User: Which surface of the target, a bacterial HAD hydrolase-like protein, does this 93-residue minibinder cover?

Target: MTVSHVSISSEDVLNPKIQAIFFDLGDTLVRPPRTWLPGAKAALAALKAKGFRIGIISNTTGLANRAAILSLLPIDFDITVFEAALVLFSSEVGIEKPKKGIFEKAVAATTGAAAKCLYCSENPVETLAAQAVGMRSLRIVTGSDDLTRLDTYITQSL

Starting binder: SREREREREEANRDVVNAINAVSALAGELGRRGAKNMTPEEREEAFRQFERLLAGLSQEQKALVLSVVAIRAIKADDKGYDVAEFIVEFILRL

Structure prediction before any mutation:
């Protein structure tokens, strides 16, 4: 019997456990000006406490350096919550979402098993692009309760 | 039961047929330049998608459209424009 919001099927039974979770920033975790979206900080803390590797995939083209990037984020944004090797800024990588290449680089920064990687974003084209490289994805509806349920959903359903 | 298996097989066949038909239309839109359509051309394309998806459940439509969008992205760097069009259609459902 399936206990997830996705009914148990032959495909779902064989999916490996998620080990790494990548987040979009804008309209997923934060919004201008420099504000956390509801549930974002708690979700990151809960997932990290459960042993997930946590990363970022963010379009930052045109920003000179990380100080410039951080100046657009909440004052209490702590980049060390994320695993350094899994932080992908397009200005550093040279590839922007939704191009497949940045998602491929994200997977390569883990064990290389795309099916163990989850991408969370409000942007539907980006979630489809992540799936195109073999990642799993979740669409986060900006301003909804999606983030408050995220750690439970991931651990019980994925 | 045999009836439940037949129903599953029939539903799977309907989804596969829709994937093939919608993929063909998506390919045509990609070749024409999905970003370059006039508003009238866009509405006609939406109507064509609607016709090809007629009779499918909302869950089946979402599956078909997601598969086609993913295939477009896999096939070509310009496939993102087609995927963006498909997402716009999904949001209308």
């Amino acid at each position: 019997m399936t206990v997830s919001h996705v009914s148990i099927s032959s495909e779902d039974v064989l999916n490996p456990k998620i080990q790494a979770i990548f987040f979009d920033l804008g309209d997923t975790l934060v919004r201008p000006p420099r504000t956390w979206l509801p549930g974002a900080k708690a979700a990151l803390a809960a997932l990290k406490a459960k042993g997930f590797r946590i990363g970022i995939i963010s379009n930052t083209t045109g920003l000179a350096n990380r100080a410039a990037i951080l100046s657009l984020l909440p004052i209490d944004f702590d980049i060390t919550v994320f695993e350094a090797a899994l932080v992908l800024f397009s200005s550093e990588v040279g590839i922007e979402k939704p191009k497949k290449g940045i998602f491929e680089k994200a997977v390569a920064a883990t064990t290389g098993a795309a099916a163990k990687c989850l991408y969370c974003s409000e942007n539907p084209v980006e979630t489809l692009a992540a799936q195109a490289v073999g990642m799993r994805s979740l669409r986060i509806v900006t301003g909804s309760d999606d983030l408050t349920r995220l750690d439970t959903y991931i651990t019980q359903s994925l | 039961s045999r009836e439940r298996e037949r129903e599953r097989e029939e539903a799977n066949r309907d989804v596969v047929n829709a994937i093939n038909a919608v993929s063909a239309l998506a390919g045509e839109l990609g070749r024409r330049g999905a970003k370059n359509m006039t508003p009238e051309e866009r509405e006609e394309a939406f109507r064509q998608f609607e016709r090809l998806l007629a009779g499918l459940s909302q869950e089946q439509k979402a599956l078909v459209l997601s598969v086609v969008a993913i295939r477009a992205i896999k096939a070509d760097d310009k496939g993102y424009d087609v995927a963006e069009f498909i997402v716009e259609f999904i949001l209308r459902l």

Reply: It covers a largely nonpolar helical patch made of Pro124, Val125, Leu128, Ala129, Gln131 and Ala132, plus a neighboring loop of Pro98, Lys99 and Lys100. The binder meets these target residues with its third and fourth helices. All structures and binding changes here are computed predictions, with no laboratory measurement behind them. Each step starts from the best design so far, the template, and is compared with it.

User: The binder's Glu84, in helix 4, rests against target Val125. Does Glu84Tyr leave affinity intact?

Reply: Yes, predicted affinity is about the same, and the template stays. Tyrosine also leans on Val125, which suggests that this contact does not need a negative charge.

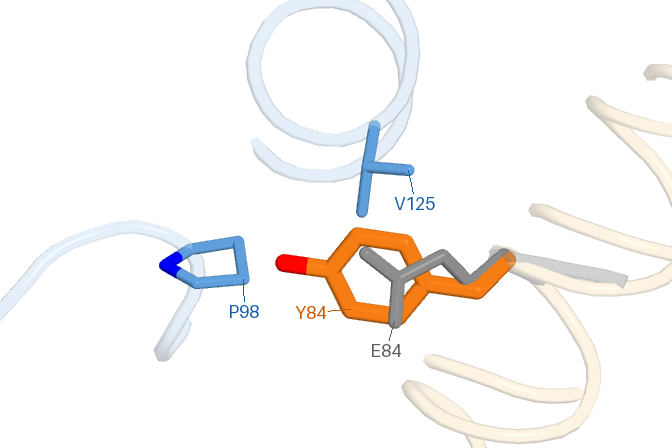
Glu84Tyr near target Pro98 and Val125, with the old side chain gray, the new one orange and target residues blue. Throughout, dashed lines are the polar contacts of just the one model drawn; the discussion ignores those that don't recur across predictions.

User: Ile70, in binder helix 3, touches target Leu128, Gln131 and Ala132. Does a variant combining Ile70Asn with Glu84Tyr retain less affinity than the template?

Reply: Yes, it is predicted to retain far less, and it has no reliable placement on the target. Since Glu84Tyr alone is neutral, Ile70Asn is the likely cause, probably because a polar amide suits this greasy patch poorly.

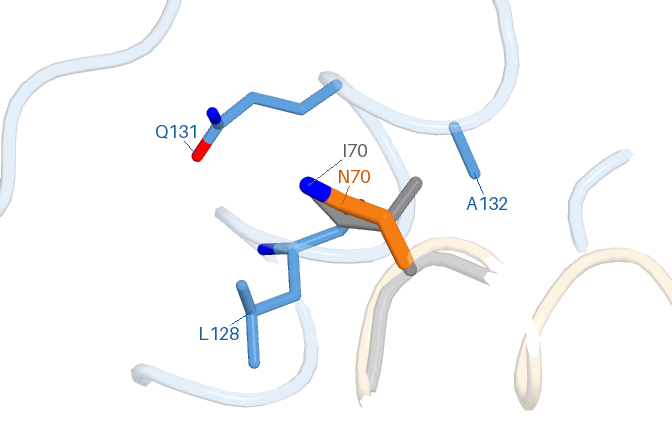
Ile70Asn with target Leu128, Gln131 and Ala132.

User: Binder Ser66 grazes target Leu128, Ile73 sits among Lys100, Leu128, Ala129 and Ala132, and Lys74 meets Ala132. Binder Tyr80 lies against Pro98 and Lys99. Rate Ser66Arg, Ile73Phe, Lys74Tyr and Tyr80Pro together.

Reply: Very harmful, most likely, as the prediction settles on no clear complex. Proline may disturb helix 4 and phenylalanine may crowd the interface, but the four effects cannot be separated.

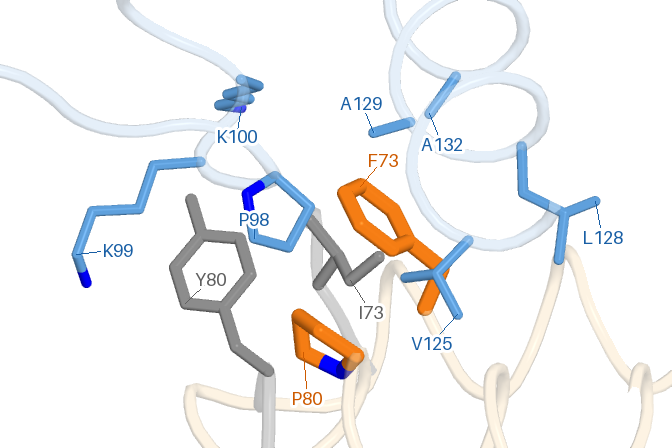
Ile73Phe and Tyr80Pro with target Pro98, Lys99, Lys100 and Leu128.

User: Binder Leu91 just brushes target Arg139, while Ile70 and Lys74 meet the target helix and Tyr80 the loop. With Ile70Met, Lys74Met, Tyr80Phe and Leu91Val, does the binder become less sticky?

Reply: Yes, far less sticky in the prediction, with its position uncertain. Phenylalanine lacks the hydroxyl with which Tyr80 can hydrogen-bond to the backbone of target Lys100, one possible cost among several.

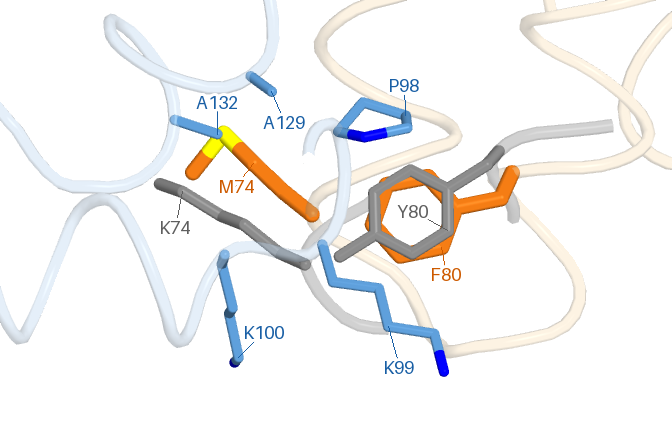
Tyr80Phe and Lys74Met with target Pro98, Lys99, Lys100 and Ala132.

User: Ser66, in binder helix 3, hardly reaches target Leu128. Good or bad for binding: Ser66Asn?

Reply: Good, according to the prediction, and this variant becomes the template. Asn66 now packs against Leu128, and the binder shifts on the target. The somewhat longer side chain plausibly closes a gap that serine leaves open.

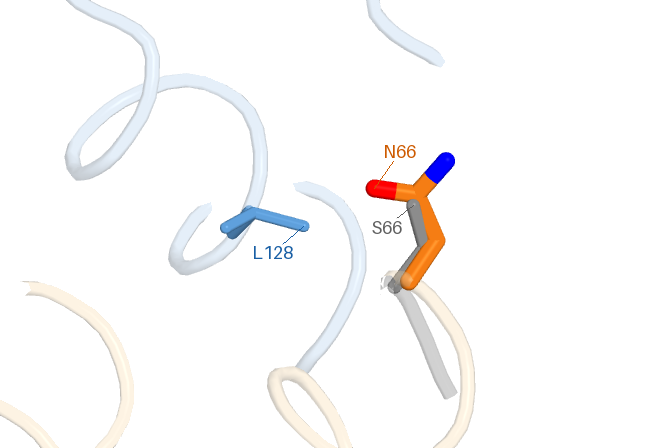
Ser66Asn beside target Leu128.

User: Binder Ile70 contacts target Leu128, Gln131 and Ala132, whereas Val82 in helix 4 has no consistent partner there. Does Ile70Val with Val82Leu improve or worsen binding?

Reply: Neither; it looks neutral in the prediction, so the template is unchanged. Val70 keeps the same partners and Leu82 gains none. The binder shifts, and its Asn66 forms a hydrogen bond to target Gln131. Valine seems large enough to cover this patch.

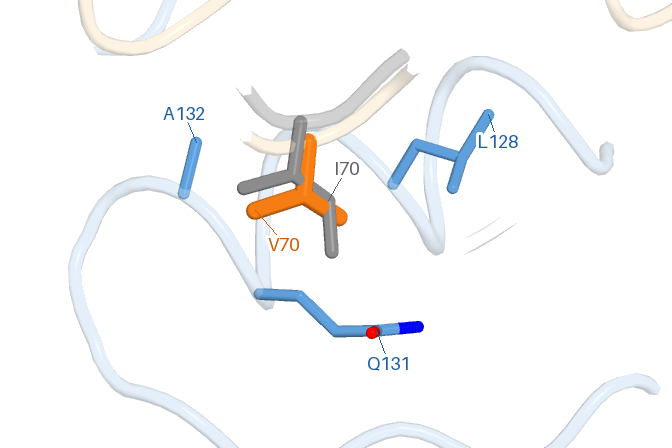
Ile70Val with target Leu128, Gln131 and Ala132.

User: Binder Ala69 and Ile70 both touch target Leu128, Asp77 skims Lys99, and Tyr80 lies along the loop. Do Ala69Ser, Ile70Leu, Asp77Asn and Tyr80His leave affinity intact?

Reply: No, predicted affinity drops steeply, and no dependable arrangement emerges. Serine brings polarity next to Leu128, leucine branches differently, and histidine has a shorter reach than tyrosine. Any of these might contribute.

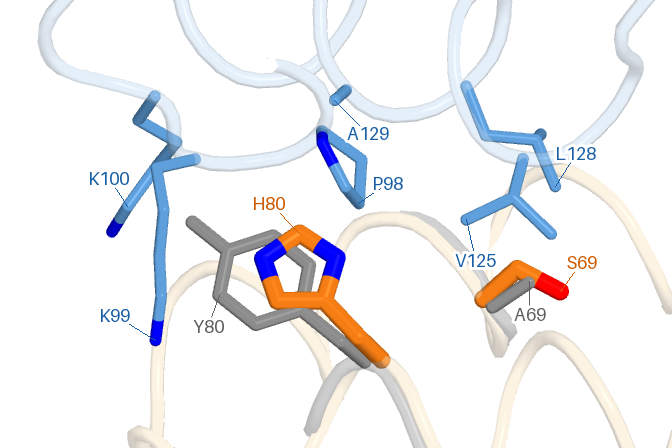
Tyr80His and Ala69Ser with target Pro98, Lys99, Lys100 and Leu128.

User: Ala26, in binder helix 1, makes no lasting target contact. Ile73 lies between the target's helix and loop, and Asp77 and Tyr80 face that loop. Does the variant with Ala26Ser, Ile73Arg, Asp77Glu and Tyr80Glu retain less affinity?

Reply: Yes, far less is expected, and the binder cannot be placed with confidence. Charged side chains replace both an aliphatic and an aromatic contact, which may cost more packing than the target's nearby lysines can repay by attracting glutamate.

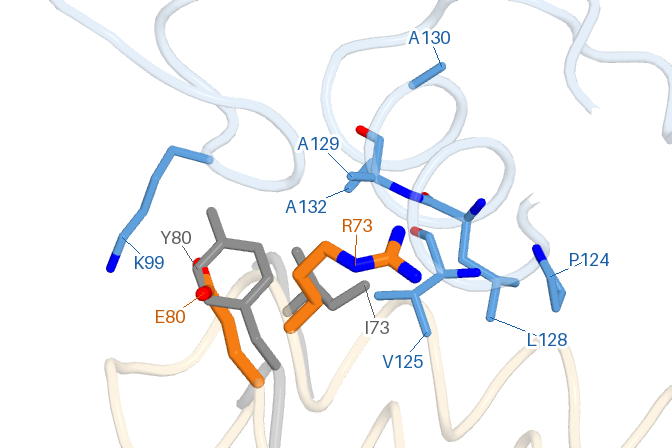
Ile73Arg and Tyr80Glu with target Lys99, Leu128, Ala129 and Ala132.

User: Rate Ile70Glu alone, at the binder position that covers target Leu128, Gln131 and Ala132.

Reply: Strongly harmful, most likely, with no convincing complex predicted. This step isolates position 70. Burying a carboxylate against leucine and alanine means stripping away its water for little return, an explanation that also fits the result with asparagine.

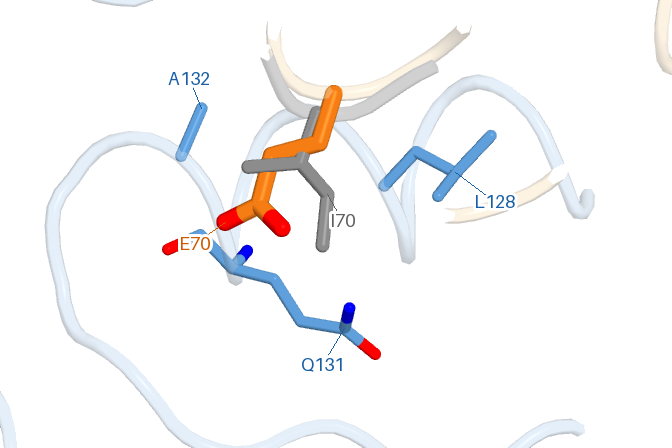
Ile70Glu with target Leu128, Gln131 and Ala132.

User: Binder Ala69 and Ile73 share target Leu128, Asp77 lightly touches Lys99, and Glu84 meets Val125. With Ala69Pro, Ile73Tyr, Asp77Thr and Glu84Gly, does the binder become less sticky?

Reply: Yes, much less sticky as modelled, with no trustworthy contacts to inspect. Proline and glycine both tend to destabilize helices, so the damage could involve the binder's fold as well as the bulkier residue at 73.

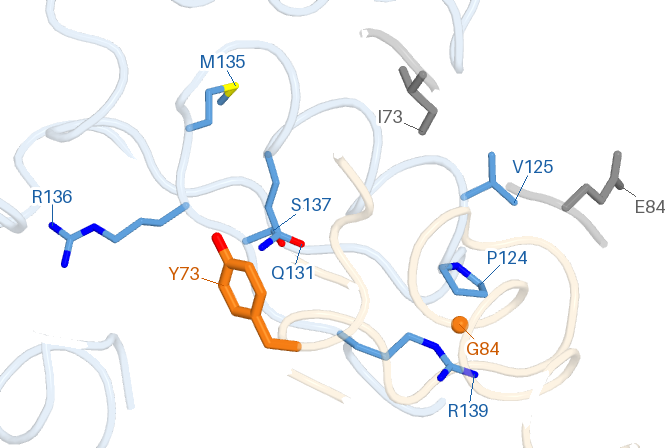
Ile73Tyr and Glu84Gly with target Pro124, Val125, Gln131 and Arg139.

User: In binder helix 4, Asp77 grazes target Lys99 and Val87 rests on Pro124. Good or bad for binding: Asp77His with Val87Leu?

Reply: Bad, by a wide predicted margin, and the binding geometry is unresolved. Leucine may be too long beside Pro124, or losing the negative charge near Lys99 may matter. The pair does not tell these apart.

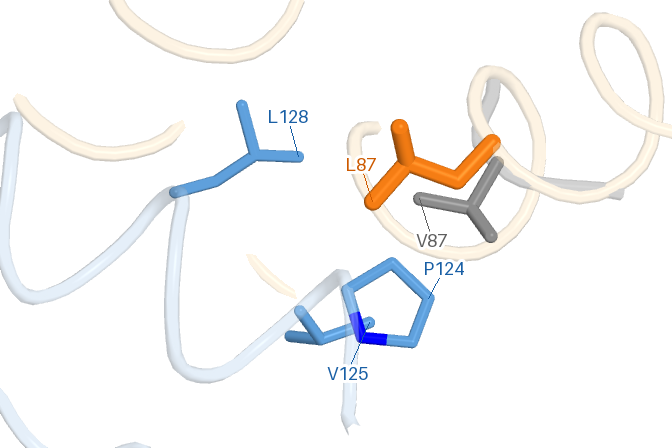
Val87Leu with target Pro124, Val125 and Leu128.

User: Binder Ala69 touches target Leu128, and Ile73 reaches Lys100, Leu128, Ala129 and Ala132. Can you tell me whether Ala69Leu with Ile73Ala improves or worsens binding?

Reply: It greatly worsens predicted binding, leaving no well-defined complex. Extra bulk one helical turn away apparently cannot replace the isoleucine. Alanine may leave a hollow, leucine may collide with Leu128, or both.

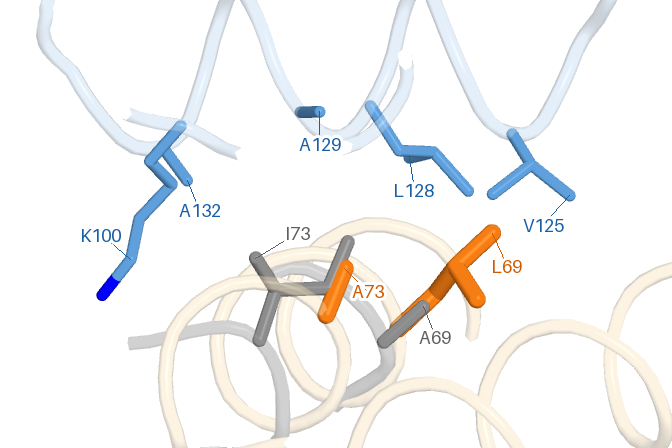
Ile73Ala and Ala69Leu with target Lys100, Leu128, Ala129 and Ala132.

User: Binder Lys74 touches target Ala132, while Tyr80 covers Pro98 and Lys99 and hydrogen-bonds to the Lys100 backbone. Do Lys74Met and Tyr80Ile leave affinity intact?

Reply: No, computed affinity drops sharply. Met74 touches Lys100 and Ala132, and Ile80 still meets Pro98 and Lys99 but makes no hydrogen bond. The binder moves, losing its Ala69 contact with Leu128, its Ile70 contact with Gln131 and its Ile73 backbone bond to Lys100. A new salt bridge from binder Asp77 to Lys99 apparently cannot compensate.

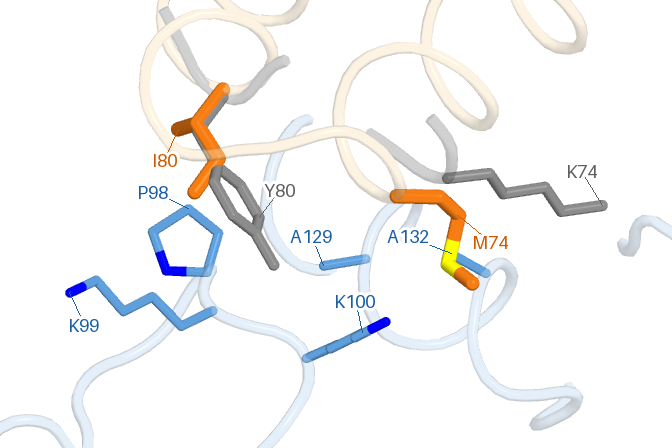
Tyr80Ile and Lys74Met with target Pro98, Lys99, Lys100 and Ala132.

User: Binder Asn66 leans on target Leu128, and Ile73 spans the target's helix and loop. Does the variant with Asn66Asp and Ile73Phe retain less affinity?

Reply: Yes, far less by prediction, and its placement is unreliable. A rigid ring may not fit where isoleucine does, though the new charge beside Leu128 could also be responsible.

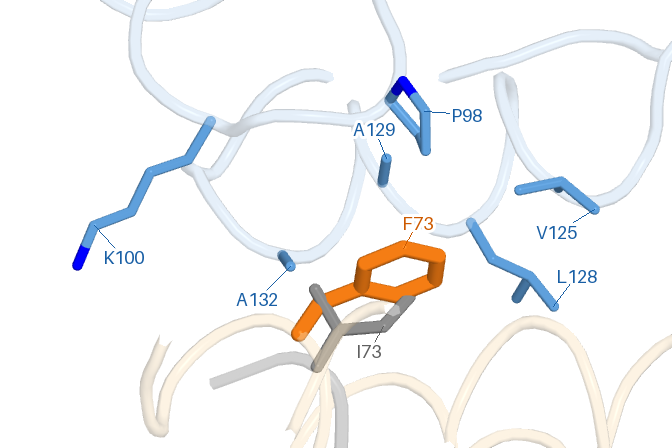
Ile73Phe with target Lys100, Leu128, Ala129 and Ala132.

User: In binder helix 3, Ala62 has no regular target contact, and Ile70 meets Leu128, Gln131 and Ala132. Rate Ala62Val with Ile70Val.

Reply: Beneficial, most likely: predicted binding improves, and both join Asn66 in the template. Val70 keeps those partners, Val62 acquires none, and the binder shifts, with Asn66 hydrogen-bonding to target Gln131. That bond also appears in the neutral pairing of Ile70Val with Val82Leu, so the contacts do not explain the gain.

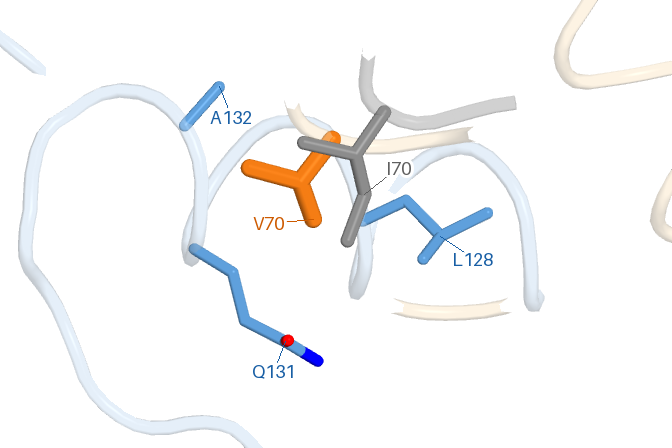
Ile70Val with target Leu128, Gln131 and Ala132.

User: Binder Asn66 now bonds to target Gln131, and Ile73 and Lys74 make backbone hydrogen bonds to Lys100. Arg4, in helix 1, has no stable target partner. With Arg4Ala, Asn66Gln, Ile73Thr and Lys74Ala, does the binder become less sticky?

Reply: Yes, it is expected to be far less sticky, and no clear docking position emerges. Backbone bonds need no particular side chain, but smaller residues at 73 and 74 may remove the packing that holds them in place. Glutamine's extra length could matter too.

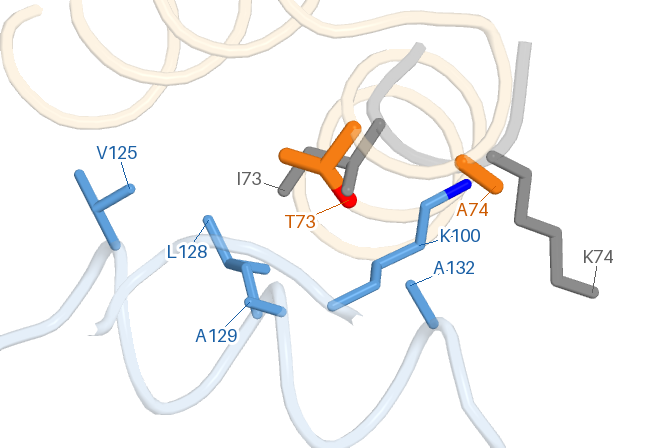
Ile73Thr and Lys74Ala with target Lys100, Leu128, Ala129 and Ala132.

User: Asn12, in binder helix 1, makes no persistent contact with the target. Good or bad for binding: Asn12Ser?

Reply: Neither good nor bad in the prediction, so the template stays. The binder shifts, but Ser12 also lacks a target partner, which probably explains the indifference.

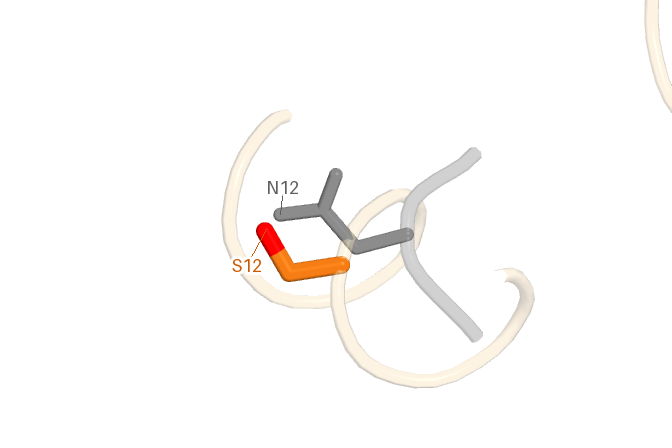
Asn12Ser, with no target residue near enough to draw.

User: Binder Asn12 and Arg13 in helix 1, Leu63 in helix 3 and Leu91 in helix 4 all lack steady contact with the target. Do Asn12Ser, Arg13Glu, Leu63Phe and Leu91Glu together improve or worsen binding?

Reply: They improve predicted binding, and all four enter the template. None of the new residues consistently touches the target, while binder Asn66 trades its Gln131 hydrogen bond for packing against Leu128. The contacts offer no clear explanation. Altered charge or internal packing might help, but no single substitution can take the credit.

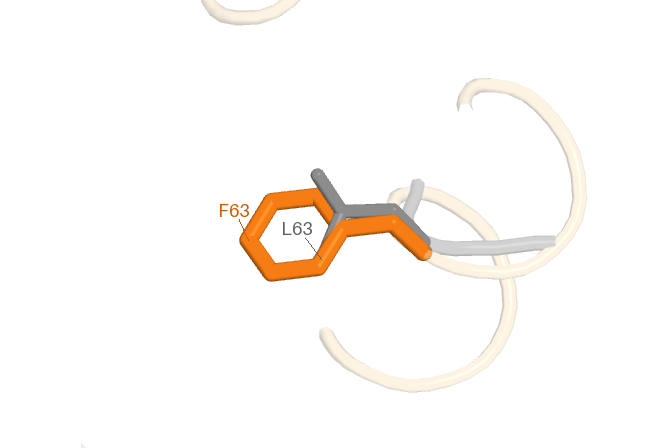
Leu63Phe, with no target residue near enough to draw.

User: Which design is best overall?

Reply: The template from that step, which is predicted to bind far better than the start and has a confidently modelled interface. It carries Asn12Ser, Arg13Glu, Ala62Val, Leu63Phe, Ser66Asn, Ile70Val and Leu91Glu.

Final binder: SREREREREEASEDVVNAINAVSALAGELGRRGAKNMTPEEREEAFRQFERLLAGLSQEQKVFVLNVVAVRAIKADDKGYDVAEFIVEFIERL

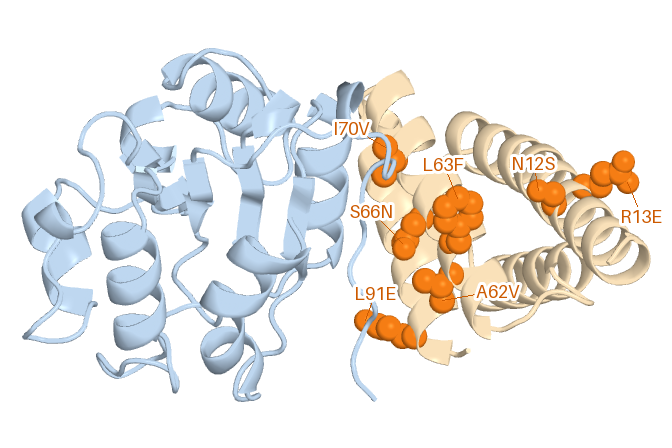
The whole final complex, with the target pale blue, the binder pale orange and side chains that differ from the start as orange spheres.

User: What does this target want from a binder?

Reply: The predictions favor compact nonpolar side chains against target Leu128 and Ala132: alanine at binder position 69, valine or isoleucine at 70, and isoleucine at 73. At the edge of that patch, asparagine does better than serine at 66. At the target loop, they favor backbone hydrogen bonds from binder Ile73 and Lys74 to Lys100, along with Tyr80, which offers both a ring for packing and a hydrogen bond. Binder Val87 covers target Pro124, and position 84 accepts glutamate or tyrosine against Val125.

They disfavor glutamate, and probably asparagine, at 70. Every variant that replaces Ala69, Ile73, Lys74, Asp77, Tyr80 or Val87 also fares far worse, though always with other substitutions present, so the individual requirements remain inferences. Overall, the predictions favor preserving this central packing, keeping proline and glycine out of the contact helices, and seeking gains at the rim and beyond the direct interface.